# Mutating a nanobody against a VapC family toxin

The target is a type II toxin-antitoxin system VapC family toxin from Oscillospiraceae.

Target sequence: MKKVVFDTNVILNAAMGRDGSEMAQQLIQSVVDGEIAGTVTANSITDIHYIVKKRAGDEKARMVVYNVLALFDIAPVDGDACSMALNTDMSDYEDAVLAVCAAREGADYIATNDEGLIKAKGSPVTALRPGDVMKAIVDR

Starting nanobody (VHH), numbered sequentially along the chain: QVQLVETGGGLVQPGGSLRLSCTASGFTFSDQHTTWYRQAPGKQRELVAVILKVRDLTNYTDSVRGRFTISRDNTKNMVYLQMNSLKPEDTAVYYCNVKGNSSWGQGTQVTVSS

This is the structural model for those sequences.
């Protein structure tokens, strides 16, 4: 079973139903169906709650967090991850923390819409857009 | 090997009630978050209700809130979905599952029709 770490922006894109969210929703459906193992980092949970609450209120934010906890593994973000992120060649520290956490979880891919993370040098885990993750899962 | 069995579905008139049951082998429901899903013909499987392992906290999708109740009986290792005030829109095959399990049960058909 392939393991995919989901960047916050992919979860939000799917949950908010914006234009162009179809591939994020399909990739998350693969998690729902048990075809892939989905993971989010613990700090992504707090970001998701904050953003959804601001846009759609507390009840919706709680519903999205409950669904994420039910469907996804939660990767810890601890002091070792923060230290290891400084040892990457990645220029964006937040992306480095995510990539280190993904590596510790044994992730095959990071799903993200962030071009900086997709093109980042020195990442221990390949980062792809949701549609490209879907293709990589099928081709392998 | 995890195995899930859903029971309690049937044909019911609008406004009626059904109680679904979920049994499992190979794990304990108190160790996992458990989710009820449903799948209508031609649609993707959608989340209906969740019960967390922590203090049995629960939540529901908007369309069932106030009508459906998820519960867990740890002594019997069972999870339930009480469905009240059923509507034709609730017609679907209902499944229970836990995170990371790709071995779905057969589901139980719920049909709400006059």
């Amino acid at each position: 079973m392939k393991k995919v770490v989901f960047d916050t922006n992919v979860i939000l894109n799917a949950a908010m139903g914006r234009d162009g969210s179809e591939m994020a929703q399909q990739l998350i459906q693969s998690v729902v169906d048990g075809e892939i193992a989905g993971t989010v980092t613990a700090n992504s949970i707090t970001d998701i709650h904050y953003i959804v609450k601001k846009r759609a209120g507390d009840e919706k934010a709680r519903m999205v967090v409950y669904n994420v906890l039910a469907l996804f593994d939660i990767a810890p973000v601890d002091g070792d991850a923060c230290s290891m992120a400084l040892n990457t060649d990645m220029s964006d520290y937040e992306d480095a923390v995510l990539a280190v956490c993904a590596a510790r979880e044994g992730a095959d891919y990071i799903a993200t819409n962030d071009e900086g993370l997709i093109k980042a040098k020195g990442s221990p885990v390949t980062a792809l857009r949701p549609g490209d993750v879907m293709k990589a899962i099928v081709d392998r | 090997q995890v195995q899930l069995v859903e029971t309690g579905g049937g044909l019911v008139q609008p406004g009626g009630s059904l109680r679904l049951s979920c049994t499992a082998s190979g794990f304990t429901f108190s160790d996992q978050h458990t989710t009820w899903y449903r799948q209508a013909p031609g649609k993707q499987r959608e989340l209906v209700a969740v019960i967390l392992k922590v203090r049995d906290l629960t939540n529901y999708t908007d369309s069932v809130r106030g009508r459906f109740t998820i519960s867990r009986d740890n002594t019997k290792n069972m999870v339930y979905l009480q469905m009240n005030s059923l509507k034709p829109e609730d017609t679907a095959v209902y499944y229970c599952n836990v995170k990371g399990n790709s071995s779905w049960g057969q589901g139980t058909q719920v049909t709400v029709s006059s």

Every structure and binding outcome here comes from prediction, not measurement.

## Round 1

Problem: Were the binder to carry serine in place of Asn59 in CDR2, how would it fare against the target?

Solution: Likely better than the starting design. Both side chains rest against target Tyr66, so the contacts offer no clear explanation, though a smaller polar group may fit more easily beside the ring. The variant becomes the parent sequence, the best design so far and the base for further mutation.

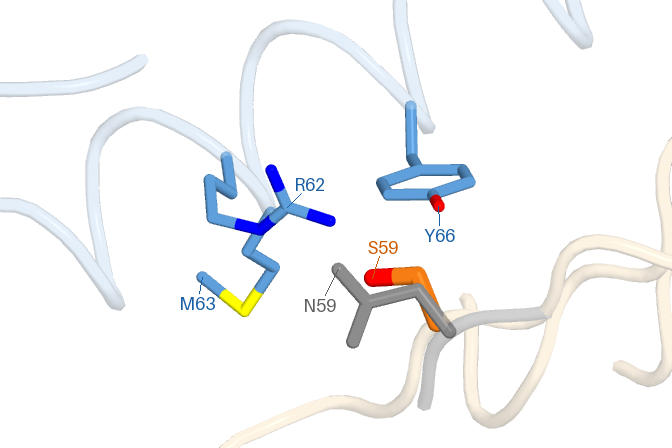
Serine (orange) in place of binder Asn59 (gray), with target Arg62, Met63 and Tyr66 in blue. In every panel, a dashed line is a polar contact in that particular model; the discussion ignores those that don't recur across predictions.

## Round 2

Problem: Does glycine in place of Ser102 in CDR3 weaken or strengthen the binder's grip?

Solution: It weakens the predicted grip. Ser102 lies against target Gly34, whereas glycine only grazes target Asp33 and Gly34. Binder Tyr37 and Leu47 gain contact with target Leu71, but this apparently cannot offset the lost side chain or a looser loop. Ser102 stays.

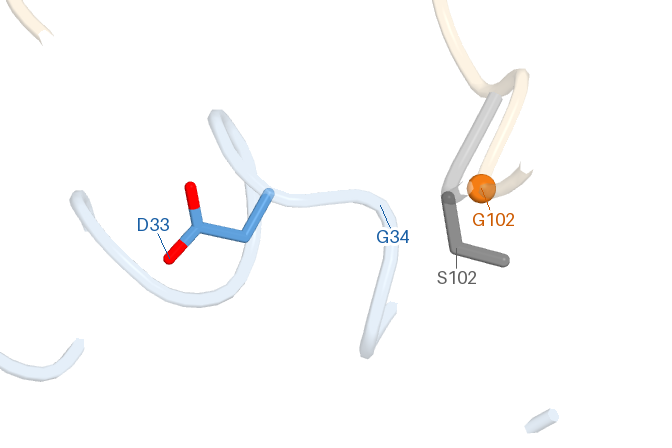
Glycine in place of binder Ser102, with target Asp33 and Gly34.

## Round 3

Problem: Would leucine in place of Ser59 in CDR2 improve on the parent sequence?

Solution: No, it is a large predicted setback. Serine sits against target Tyr66, but the leucine variant cannot be placed reliably on the target. Together with round 1, this suggests that the position suits a small polar side chain, and Ser59 is kept.

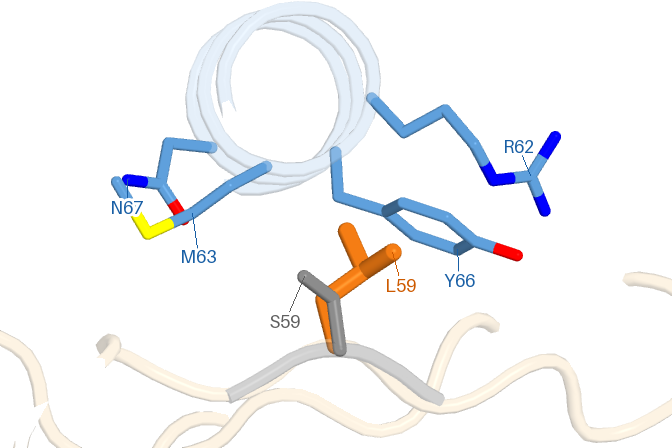
Leucine in place of binder Ser59, overlaid on the parent's pose, with target Arg62, Met63, Tyr66 and Asn67.

## Round 4

Problem: Is valine in place of Leu52 in CDR2 expected to strengthen, weaken or preserve binding?

Solution: It greatly weakens binding, by this prediction. Leu52 makes hydrophobic contact with Tyr66 and Leu69 on a target helix. Valine is a carbon shorter and may not reach them, although its variant has no dependable pose to confirm this. Leu52 remains.

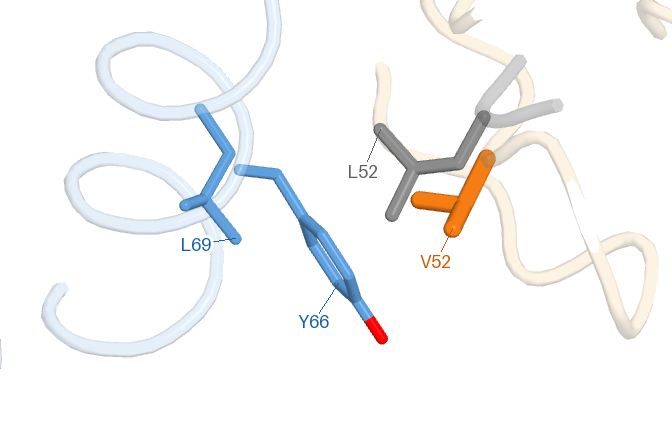
Valine in place of binder Leu52, with target Tyr66 and Leu69.

## Round 5

Problem: Would aspartate in place of His33 in CDR1, with arginine in place of Ser102 in CDR3, make the nanobody bind any differently?

Solution: Yes, it is predicted to bind more weakly. In the parent sequence, His33 touches target Ala70 and Ser102 touches target Gly34; the variant's placement is uncertain. Charged groups may be poor partners for these small, uncharged residues, but neither mutation can be blamed alone. Both are dropped.

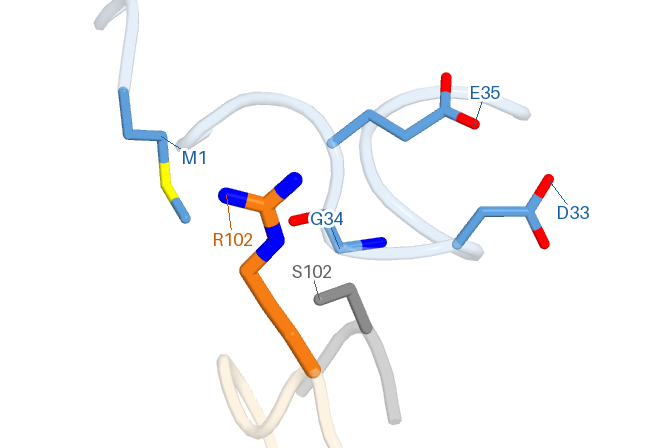
Arginine in place of binder Ser102, with target Met1, Asp33, Gly34 and Glu35.

## Round 6

Problem: How would the binder fare with tryptophan in place of His33 and tyrosine in place of Ser102?

Solution: Likely worse than the parent sequence. The larger rings reach further: Trp33 meets target Leu69 as well as Ala70, and Tyr102 meets target Met1 and Ala37 as well as Gly34. Binder Tyr37 and Leu47 gain contact with target Leu71, and binder Lys99 hydrogen-bonds to the backbone of target Leu69.

However, binder Arg45 loses a salt bridge to target Asp33, while binder Leu52 and Leu57 part from target Leu69 and Tyr66, respectively. The added bulk may win new contacts at the expense of better ones. Neither mutation is kept.

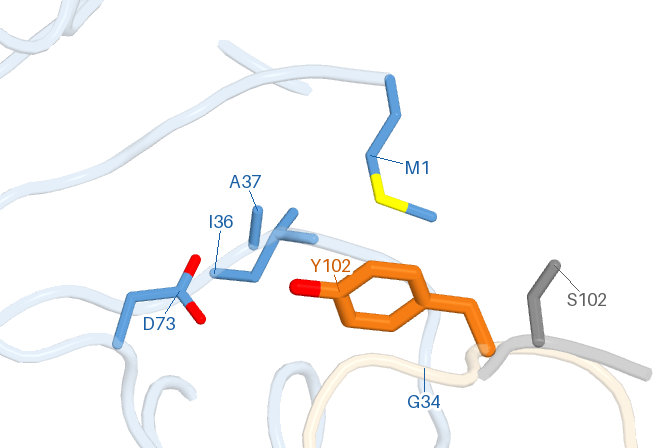
Tyrosine in place of binder Ser102, the parent overlaid on the new pose, with target Met1, Gly34, Ile36, Ala37 and Asp73.

## Round 7

Problem: Does glutamate in place of Gly100 in CDR3 tighten or loosen the binder's hold?

Solution: It loosens the predicted hold. Gly100 only brushes target Met1 and Gly34, and no trustworthy pose emerges with glutamate. Repulsion from acidic target residues such as Asp73 is one possible cause. The mutation is set aside.

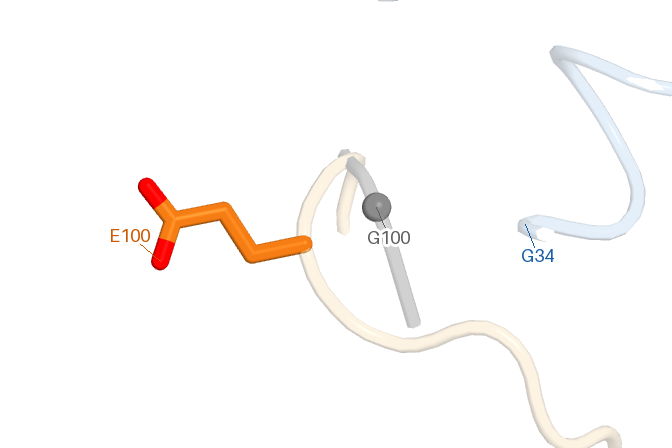
Glutamate in place of binder Gly100, overlaid on the parent's pose, with target Gly34.

## Round 8

Problem: Would tryptophan in place of Thr58 in CDR2, together with glutamate in place of Lys99 in CDR3, be an improvement?

Solution: No, a large setback is predicted. Thr58 only skims target Tyr66, but Lys99 lies against target Leu71 and Phe72 and forms a salt bridge with target Asp73. Glutamate could turn that attraction into repulsion, and tryptophan could crowd CDR2. With both changed and no reliable pose, the causes cannot be separated. The parent sequence stands.

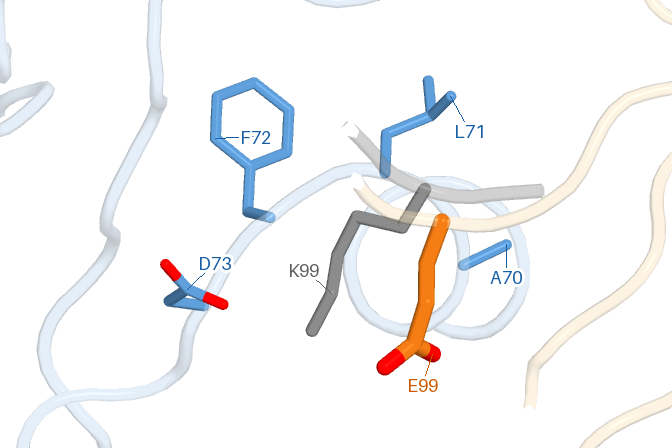
Glutamate in place of binder Lys99, overlaid on the parent's pose, with target Ala70, Leu71, Phe72 and Asp73.

## Round 9

Problem: What is the best estimate of how proline in place of Thr58 affects binding?

Solution: Predicted binding is much weaker. Threonine hardly touches target Tyr66, so lost contact is an unlikely explanation. Proline restricts the backbone and removes its amide hydrogen, which may distort CDR2, though the variant's pose is too uncertain to tell. Thr58 stays.

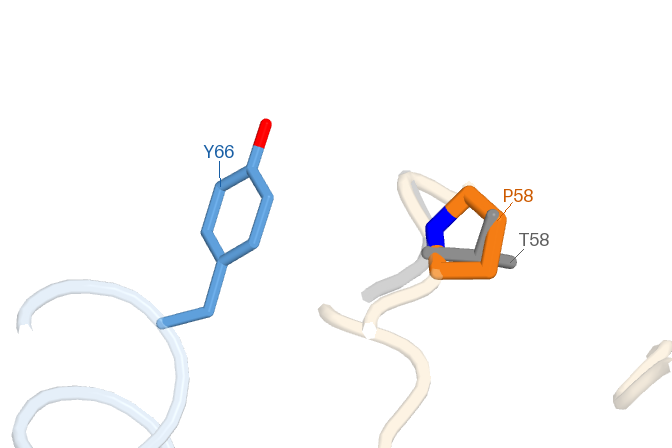
Proline in place of binder Thr58, with target Tyr66.

## Round 10

Problem: Would threonine in place of Gly100 leave the nanobody binding any differently from the parent sequence?

Solution: Yes, more weakly, as modelled. Glycine's faint contact with target Met1 and Gly34 gives way to a threonine with no consistent partner. Binder Arg45 loses its salt bridge to target Asp33 and binder Ser102 leaves target Gly34, although binder Tyr37 and Leu47 gain contact with target Leu71. Threonine branches close to the backbone and may shift the loop without anchoring it. It is not adopted.

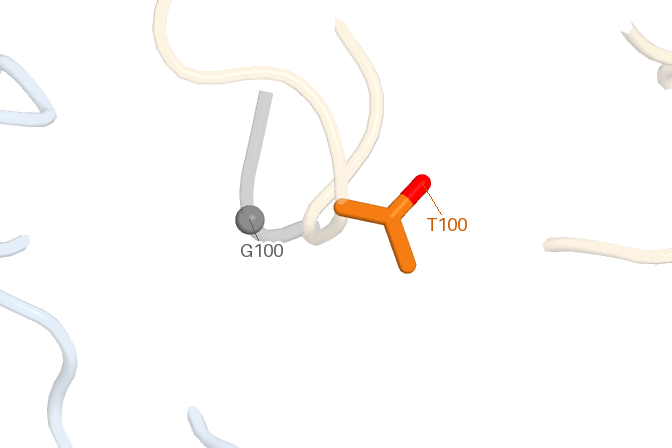
Threonine in place of binder Gly100, the parent overlaid on the new pose, with no target residue near enough to draw.

## Round 11

Problem: Were the binder to carry asparagine in place of Gly100, how would it fare?

Solution: Likely far better than the parent sequence. Where glycine scarcely reaches the target, asparagine rests on Ala37 and hydrogen-bonds to Asp73, both in target strands. Binder Lys99 gives up its contact with target Phe72.

Asparagine's neutral amide can donate a hydrogen bond to a carboxylate. That may set it apart from glutamate, which shares the carboxylate's charge, and from threonine, whose hydroxyl has less reach. Asn100 joins Ser59 in the parent sequence.

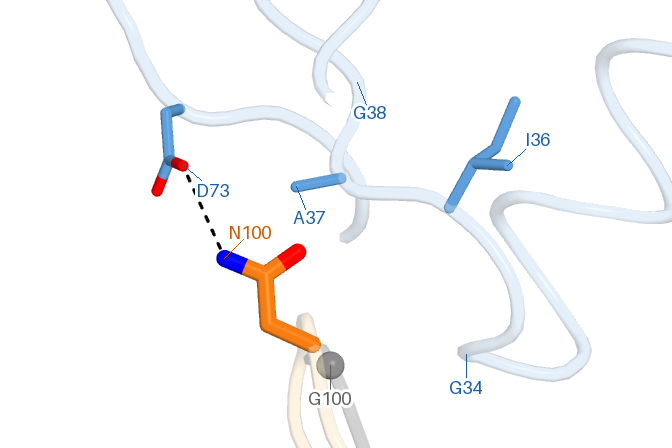
Asparagine in place of binder Gly100, with target Gly34, Ile36, Ala37, Gly38 and Asp73.

## Round 12

Problem: Do methionine in place of Leu57 in CDR2 and threonine in place of Lys99 in CDR3 weaken or strengthen the grip?

Solution: Together they strengthen the predicted grip. Methionine, like leucine, lies against target Tyr66. Lysine's contact with target Leu71 and salt bridge to target Asp73 disappear; threonine instead hydrogen-bonds to the backbone of target Ala70 and nestles against target Ala70, Phe72 and Asp73.

Binder Asn100 now also touches target Gly38 and hydrogen-bonds to its backbone, while binder Arg65 and Ser102 lose contact with target Glu59 and Gly34, respectively. A shorter residue at 99 may let CDR3 settle closer, but the gain belongs to the pair. Both enter the parent sequence.

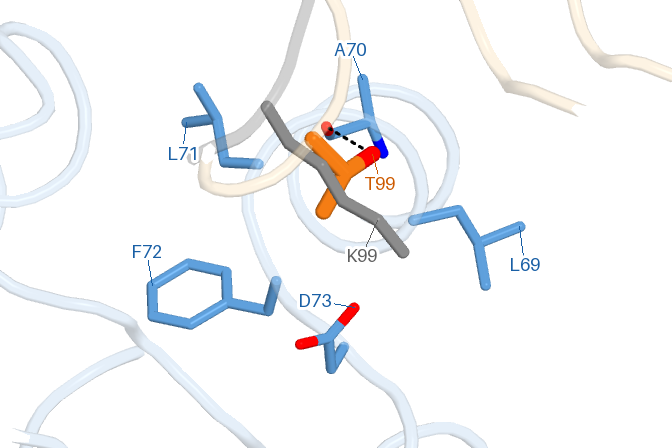
Threonine in place of binder Lys99, with target Leu69, Ala70, Leu71, Phe72 and Asp73.

## Round 13

Problem: Would glycine in place of Met57 improve on the parent sequence?

Solution: No, it is predicted to be a lateral change. Methionine's contact with target Tyr66 dwindles to a graze, and binder Asn100 no longer presses against target Gly38. The methionine side chain therefore seems to contribute little, but with nothing gained, Met57 stays.

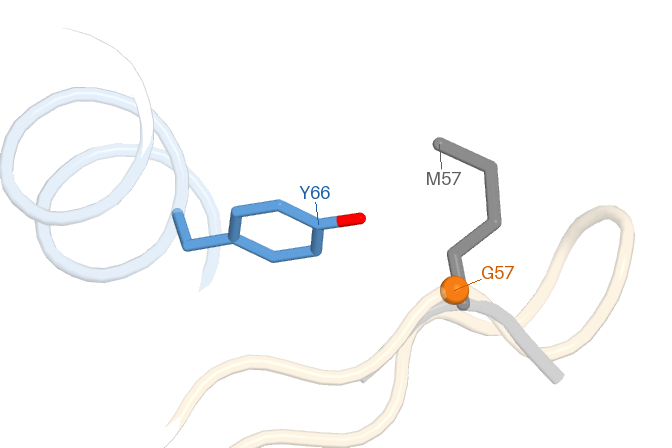
Glycine in place of binder Met57, with target Tyr66.

## Round 14

Problem: Is isoleucine in place of Leu52 in CDR2 expected to strengthen, weaken or preserve binding?

Solution: It sharply weakens computed binding. Both isomers touch target Tyr66 and Leu69, so the contacts do not explain the drop. Isoleucine shares valine's branch at the first side-chain carbon, which suggests that shape matters here beyond size or hydrophobicity. Leu52 is retained.

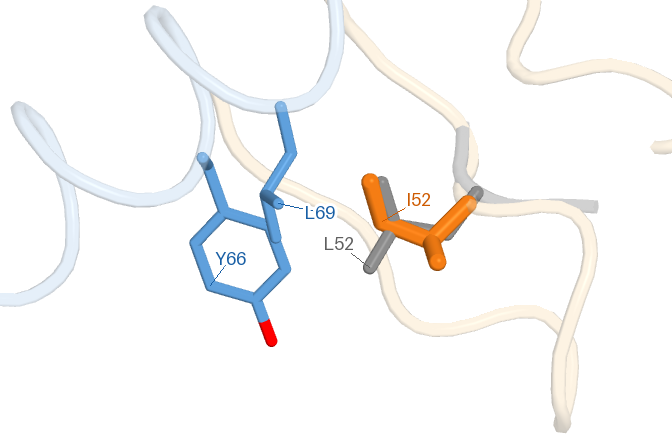
Isoleucine in place of binder Leu52, with target Tyr66 and Leu69.

## Round 15

Problem: Would glycine in place of Asn100 in CDR3 make the nanobody bind any differently?

Solution: Yes, it is predicted to bind far more weakly. The hydrogen bonds to target Asp73 and the Gly38 backbone vanish, as does packing against target Ala37 and Gly38, leaving only a light touch on Asp73. Binder Thr99 also loses target Phe72 and Asp73, and binder Trp104 stops resting on target Asp33.

Binder Thr35 gains contact with target Ala70, and Thr99 gains a hydrogen bond to the backbone of target Leu69, but these do not compensate. Asn100 appears to steady its neighbours as well as making its own bonds, and it is kept.

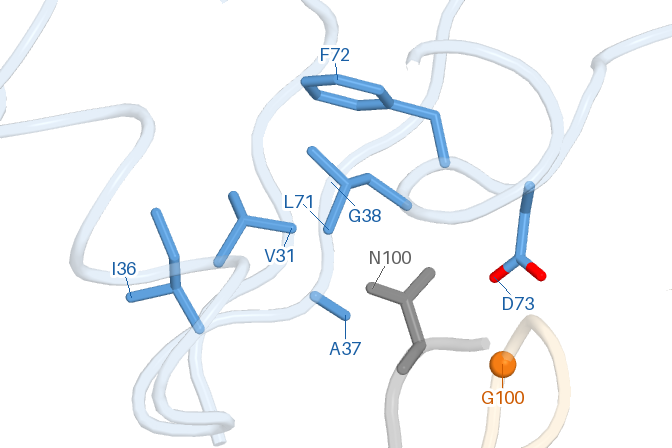
Glycine in place of binder Asn100, with target Val31, Ile36, Ala37, Gly38, Leu71, Phe72 and Asp73.

## Round 16

Problem: How would the binder fare with serine in place of Thr58 in CDR2?

Solution: Likely on par with the parent sequence. Either residue only skims target Tyr66, so threonine's extra methyl group seems dispensable. This fits a backbone explanation for proline's effect in round 9. The parent sequence keeps Thr58.

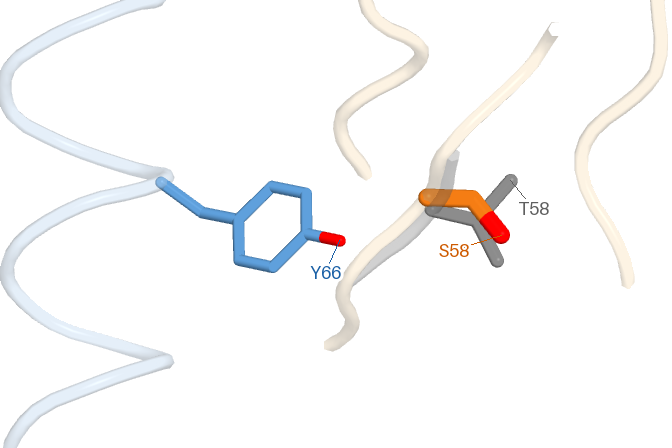
Serine in place of binder Thr58, with target Tyr66.

## Round 17

Problem: Does phenylalanine in place of Met57 in CDR2 weaken or strengthen the grip?

Solution: It greatly weakens the predicted grip. Both side chains lie against target Tyr66, leaving the contacts uninformative. Since leucine, methionine and even glycine are accommodated here, a rigid aromatic ring may be too bulky. Met57 remains.

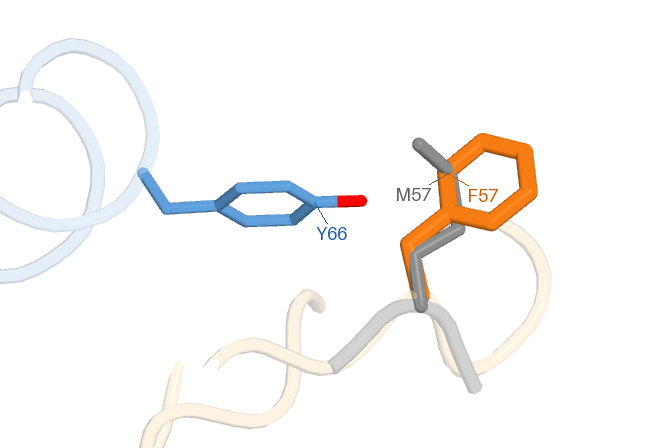
Phenylalanine in place of binder Met57, with target Tyr66.

## What the target wants from a binder

The best design comes from round 12 and carries Met57, Ser59, Thr99 and Asn100. It is predicted to bind far better than the starting nanobody, and its interface is modelled with confidence.

Final sequence: QVQLVETGGGLVQPGGSLRLSCTASGFTFSDQHTTWYRQAPGKQRELVAVILKVRDMTSYTDSVRGRFTISRDNTKNMVYLQMNSLKPEDTAVYYCNVTNNSSWGQGTQVTVSS

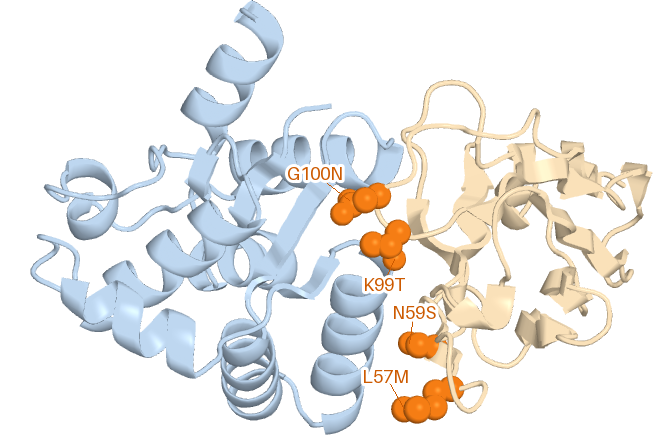
The whole final complex, with the target in pale blue, the binder in pale orange and the side chains that differ from the start as orange spheres.

In CDR3, the predictions favor compact, neutral hydrogen-bonding residues. Asn100 has the clearest support, bonding to target Asp73 and the Gly38 backbone; glycine, threonine and glutamate all do worse. Thr99 bonds to the backbone of target Ala70, although its benefit is seen only alongside Met57.

In CDR2, facing target Tyr66 and Leu69, they favor leucine at 52 over valine or isoleucine, and a small polar serine at 59 over asparagine or, especially, leucine. Position 57 accepts methionine or glycine but not phenylalanine, and position 58 accepts threonine or serine but not proline.

Other binder residues complete the modelled interface, with their preferences untested. Tyr37, Leu47 and Val50 cover a largely hydrophobic patch of target Val32, Asn67, Ala70 and Leu71. Binder Gln44 and Arg45 meet target Gln29, and binder Trp104 bonds to the backbone of target Asp33.

Finally, the predictions favor leaving binder His33 and Ser102 as they are, avoiding glycine at 102 and the charged or bulky aromatic pairs tried at those two positions.